Target, an MD-2-related lipid-recognition domain-containing protein from Drosophila: MRNDLFLFGLFLTLMRLGFYHAADFKFTNVICKSYNESWFLIHNCRLKAVNRHKTSYNFNGTILYPGNHIIINIQLFKKENGYKPWLYKITFDLCRFLKKAYNPVAILVFKLFKDYSNFNHPCPFVGRQLINDLHLSYDALPLPMPTGEFLIEIDCFFDLKILLSTKLYFQIREDFTRS

Starting design, a 66-residue minibinder: MTEKEKEAEKFLELAKKIAKKYGDLSPNQLYAYADKLDDEEFEIFKKNINDDEMYEKLKKELEELK

Backbone model:
Amino acid sequence: MRNDLFLFGLFLTLMRLGFYHAADFKFTNVICKSYNESWFLIHNCRLKAVNRHKTSYNFNGTILYPGNHIIINIQLFKKENGYKPWLYKITFDLCRFLKKAYNPVAILVFKLFKDYSNFNHPCPFVGRQLINDLHLSYDALPLPMPTGEFLIEIDCFFDLKILLSTKLYFQIREDFTRS
Amino acid sequence: MTEKEKEAEKFLELAKKIAKKYGDLSPNQLYAYADKLDDEEFEIFKKNINDDEMYEKLKKELEELK
Repeated sequence: MRNDLFLFGLFLTLMRLGFYHAADFKFTNVICKSYNESWFLIHNCRLKAVNRHKTSYNFNGTILYPGNHIIINIQLFKKENGYKPWLYKITFDLCRFLKKAYNPVAILVFKLFKDYSNFNHPCPFVGRQLINDLHLSYDALPLPMPTGEFLIEIDCFFDLKILLSTKLYFQIREDFTRS
Repeated sequence: MTEKEKEAEKFLELAKKIAKKYGDLSPNQLYAYADKLDDEEFEIFKKNINDDEMYEKLKKELEELK
């Protein structure tokens, strides 16, 4: 019985490994815009090659005046006939969120970025803002996602005026090279 | 001309060729076409596009082509 359970567990693990080789995540573009360069100056907003099939996202900017009232809009899009709203659209108060997390979707998105960034601190936000070498695998995604092309748009409003917009494009494709 | 300068010229010509062929691409969009490059071309591409100075030079040159 114990040997049978071990062999059955190994069988299930091997079957799951076969299925996990089916999907790849890759950033395919990023577009950043500052709406007021006297307040938010972008130094670098770009992708870098990790290998032929993977890119990392890199961001370097400076907030020149302290931000204490920051609203974040996040919208996910899937490419069909054009990019169309898909799954989530959320708005949250960043300073409130950083005191005590409250939006379930915002928690999941922040989790993806926080260890690659210097964003995990209370307001105010001032000075250098960094994302270094953000790269994701399909398995790191909080939700199962279909194959396709996607856009996540993150808009930051300081004092109720839009200050920064980030459009981060990615694709999820099946990887048949191992099967 | 140094070997580094020759490599940089090869990179710029490769990147501009791809950008023209696949339609008005920005430097960030070129990564989607990395699978079209042979191994030697990809290593030249990766080394130079990951360099911030070369990235900004390419960005400027691609804007001039529009």

The site comprised target strand residues within K26 to V30 and N44 to T55, with a loop carrying R52 and H53. It was rich in positive side chains and offered backbone groups for hydrogen bonding, and the binder met it with helices 2, 3 and 4. All structures and effects on binding described here were predicted by computation, not measured.

## Candidate 1

Mutating the binder from N to W at position 50 gave a much poorer predicted binder. In helix 3, N50 had rested against target K48 and A49 and hydrogen-bonded to the A49 backbone. The tryptophan variant could not be placed reliably, perhaps because a bulky indole did not suit this close polar contact. The starting design remained the current lead.

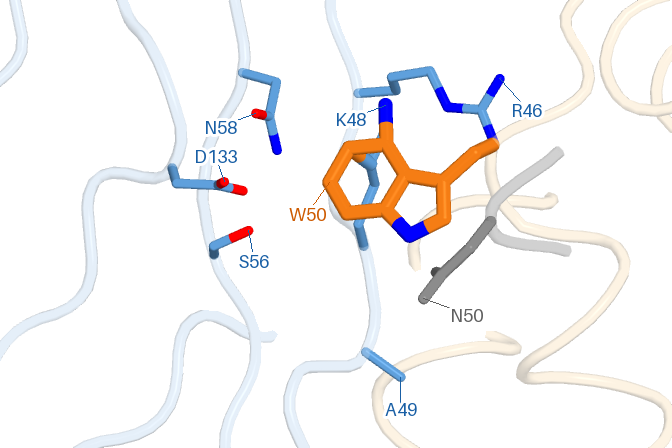
N to W at position 50 near target R46, K48 and A49, with the old side chain gray, the new one orange and target residues blue. Only one of the repeated predictions is pictured each time, with dashes for its possible hydrogen bonds; the description keeps to bonds found in a majority of the models.

## Candidate 2

Together, N to I at position 28, N to K at position 50 and D to W at position 52 were predicted to impair binding severely. Binder N28 had hydrogen-bonded to the backbone of target V30 and L47, and binder D52 had formed salt bridges with target R46 and K48. Hydrophobic replacements could supply neither interaction, although no dependable complex emerged to show which loss mattered.

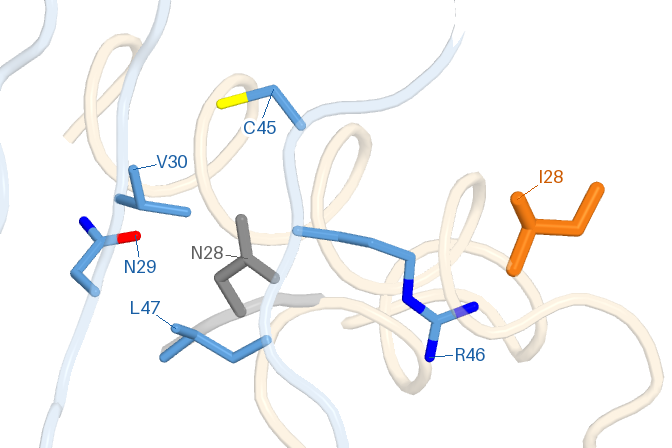
N to I at position 28, overlaid on the earlier pose, near target N29, V30, R46 and L47.

## Candidate 3

Predicted binding was far weaker with Y to K at position 31, L to N at position 37 and K to N at position 46. Binder Y31 had lain against target L47, K48, A49 and T55. Trading its ring for a positive charge beside a basic surface was a plausible cause, but the mutations were not separated and the binding mode was uncertain.

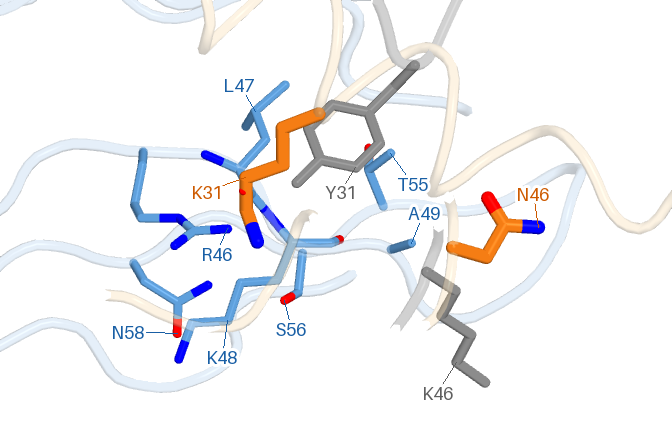
Y to K at position 31 and K to N at position 46, overlaid on the earlier pose, near target L47, K48, A49 and T55.

## Candidate 4

The predicted effect of Q to N at position 29 was negative. The shorter amide still touched target N29, and binder D35 gained contact with target R52, but binder N28 stopped packing against target L47. That neighbouring loss may have accounted for the decline.

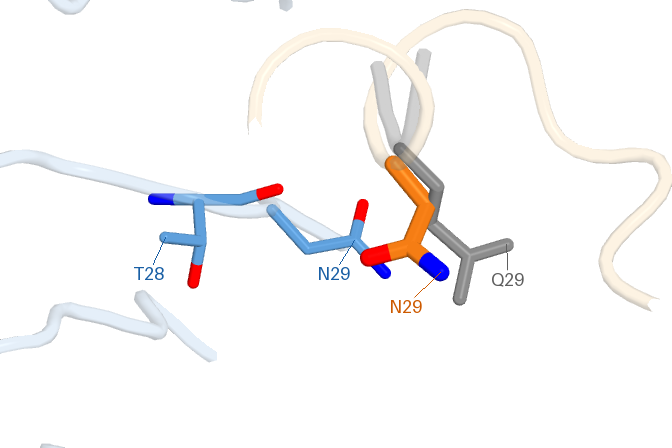
Q to N at binder position 29, beside target T28 and N29.

## Candidate 5

The combination of L to E at position 37, N to Y at position 50 and Y to E at position 55 was predicted to be very harmful. Binder Y55 had leaned on target R46, while the variant had no trustworthy placement. A large ring at position 50 was again a suspect, though it was not isolated here.

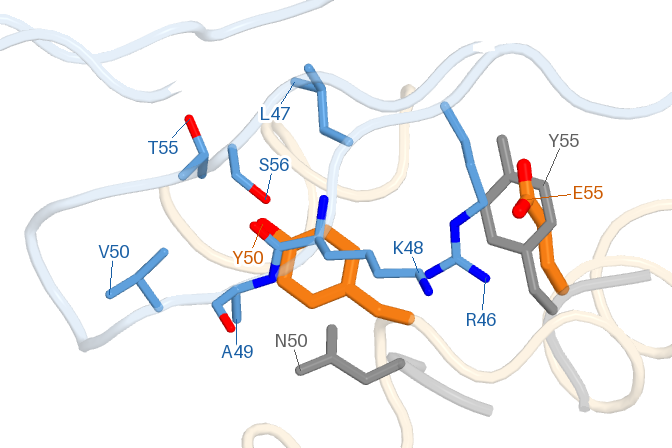
N to Y at position 50 and Y to E at position 55, overlaid on the earlier pose, near target R46, K48 and A49.

## Candidate 6

With A to E at position 32, L to Q at position 37 and N to W at position 50, the design was a far poorer predicted binder. Its position on the target was unresolved. Binder A32 had made no consistent contact, and L37 had shared a backbone hydrogen bond with target R52. The tryptophan, already damaging alone, may have been sufficient.

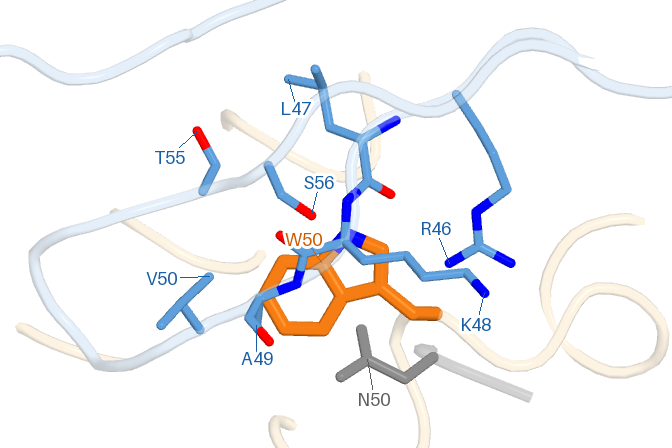
N to W at position 50, overlaid on the earlier pose, near target K48, A49 and V50.

## Candidate 7

A to Q at position 32, L to W at position 37 and Y to E at position 55 were jointly predicted to be harmless, with no clear benefit. Binder Q32 gained a backbone hydrogen bond with target K26 and contact with T28, and binder W37 kept the backbone bond with target R52. However, binder E55 lost contact with target R46, and binder Y31 lost its bond to the target L47 backbone. Gains and losses may have cancelled, and the mutations were not kept.

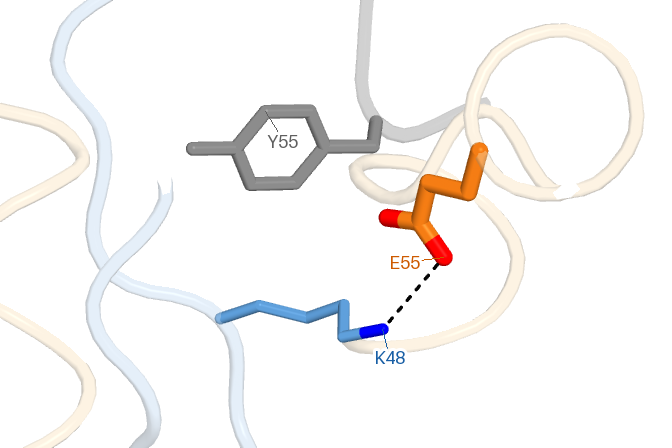
Y to E at position 55 near target K48, with the old binder overlaid on the new pose.

## Candidate 8

Predicted binding was essentially unchanged by K to I at position 46. Isoleucine preserved the packing against target A49 but lost the hydrogen bond to the V50 backbone, suggesting that this bond was dispensable. The current lead retained lysine.

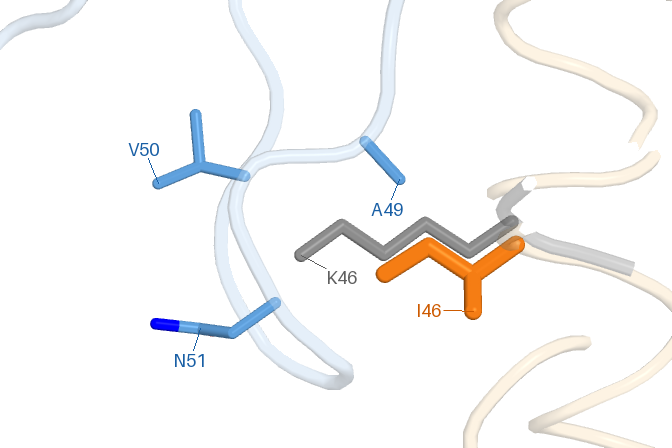
K to I at position 46, beside target A49, V50 and N51.

## Candidate 9

N to K at position 28, A to W at position 32 and N to Y at position 50 had a strongly negative predicted effect. No convincing arrangement of the complex was found. Both asparagines had bonded to the target backbone, and larger residues probably fitted poorly there, though their separate effects were unknown.

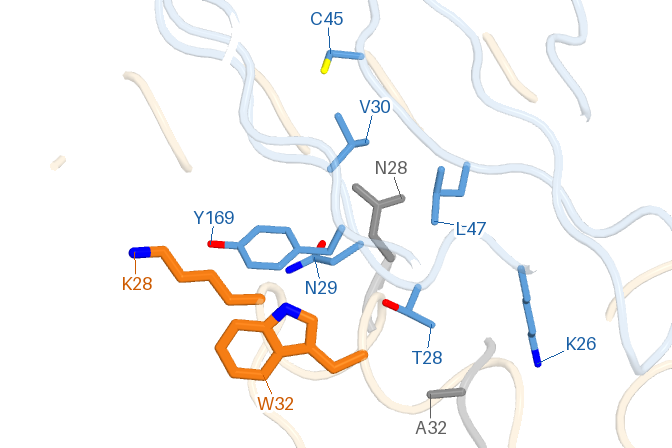
N to K at position 28 and A to W at position 32, overlaid on the earlier pose, near target K26, T28, V30 and L47.

## Candidate 10

On its own, D to A at position 52 was predicted to impair binding. Alanine removed the helix 4 carboxylate that had paired with target R46 and K48, and the binder's placement became uncertain. Charge complementarity therefore appeared to matter here.

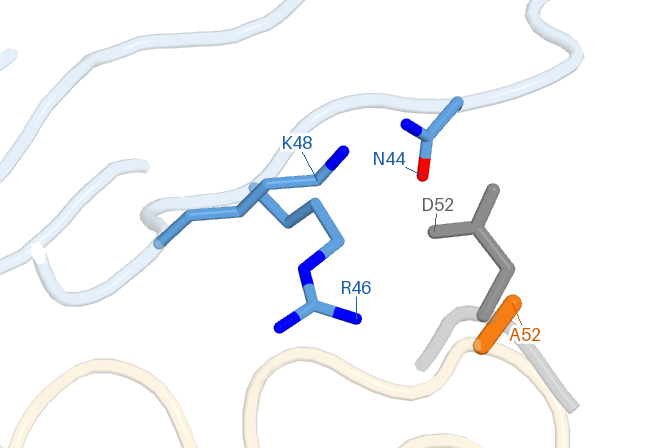
D to A at position 52, near target N44, R46 and K48.

## Candidate 11

Predicted binding was weaker after S to D at position 26. Either residue in this binder loop only grazed target N29, so direct contacts did not explain the result. As in candidate 4, binder N28 lost its packing against target L47, suggesting an indirect effect.

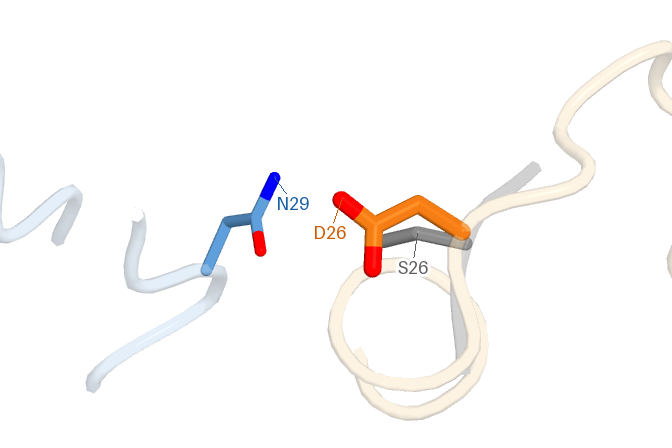
S to D at position 26, beside target N29.

## Candidate 12

D to P at position 35 was predicted to improve binding. The aspartate had only brushed target R52 and R173, whereas proline sat against target H53. Its rigid ring, near the end of helix 2, may have added enough packing to outweigh the lost contact between binder N28 and target R46. This candidate became the current lead.

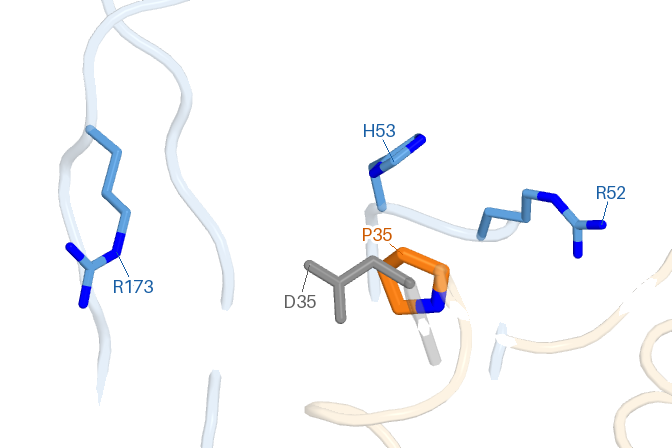
D to P at position 35, near target R52, H53 and R173.

## Candidate 13

Adding K to E at position 4, Y to H at position 31 and N to M at position 48 produced a much better predicted binder. Histidine kept tyrosine's contacts, including the bond to the target L47 backbone, while positions 4 and 48 had no persistent target contact before or after. Binder N28 regained packing against target R46, and binder N50 lost packing against target A49.

These small shifts did not explain so large a gain. The smaller ring or a more negative binder may have suited the basic site, but no mutation was isolated. All three joined P35 in the current lead.

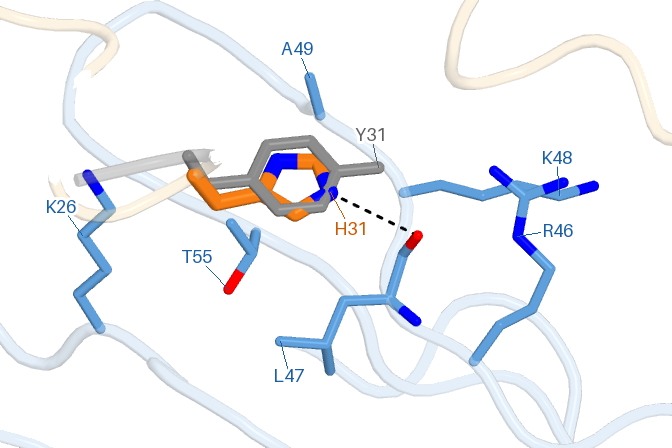
Y to H at position 31, among target K26, L47, K48, A49 and T55.

## Candidate 14

H to A at position 31 was predicted to be highly harmful. Alanine still touched target L47 but lost the hydrogen bonds and the packing against K48, A49 and T55. Binder A34, P35 and K46 also lost contacts with target R52, H53 and A49, respectively. New backbone bonds from binder N28 to target C45 and binder A32 to target K26 apparently did not compensate, suggesting that the ring helped seat the wider interface.

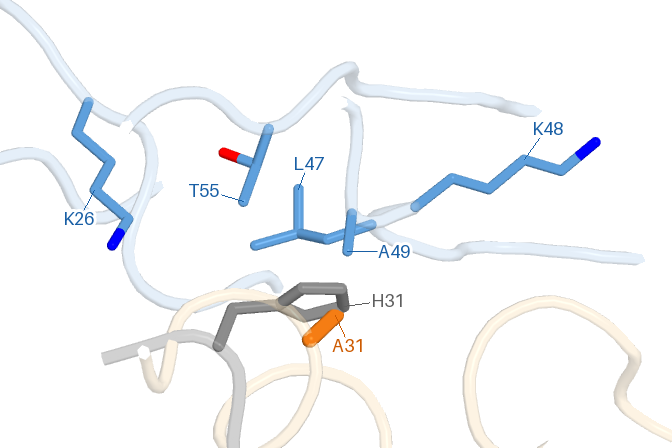
H to A at position 31, among target K26, L47, K48, A49 and T55.

## Candidate 15

Predicted binding was much weaker with N to W at position 28, D to G at position 52 and Y to D at position 55. All three original residues had contacted target R46, and the variant could not be positioned with any certainty. Removing both the N28 amide and the D52 salt bridge was a likely cause.

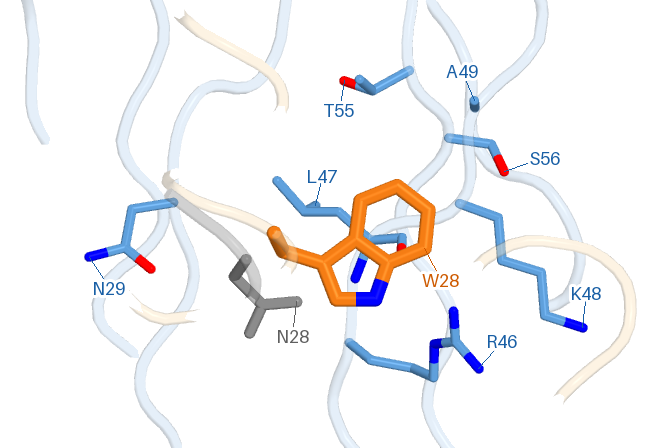
N to W at position 28, overlaid on the earlier pose, near target N29, R46 and L47.

## Overall design and target preferences

Candidate 13 was the best design and a far better predicted binder than the start. It carried K to E at position 4, Y to H at position 31, D to P at position 35 and N to M at position 48.

Its sequence: MTEEEKEAEKFLELAKKIAKKYGDLSPNQLHAYAPKLDDEEFEIFKKMINDDEMYEKLKKELEELK

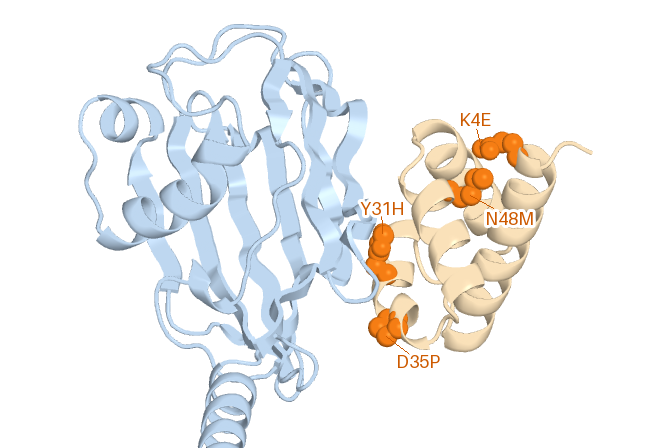
The whole final complex, with the target pale blue, the binder pale orange and side chains differing from the start as orange spheres.

In this confidently modelled interface, binder N28, H31 and N50 hydrogen-bonded to the target backbone at V30, L47 and A49. Binder D52 and D39 paired with target R46 and R52, respectively, supported by packing from binder Y55 and F42, although D39 and F42 were never varied.

The predictions favored small amides at binder positions 28 and 50, a hydrogen-bonding ring at 31, proline at 35 against target H53, and an acid at 52. Position 46 tolerated isoleucine, and positions 32, 37 and 55 tolerated one joint change. The predictions argued against truncating the side chain at 31 or 52, shortening binder Q29, placing aspartate at 26, or enlarging the residue at 50. Replacing binder N28 also appeared unfavorable, though it was tested only alongside other mutations.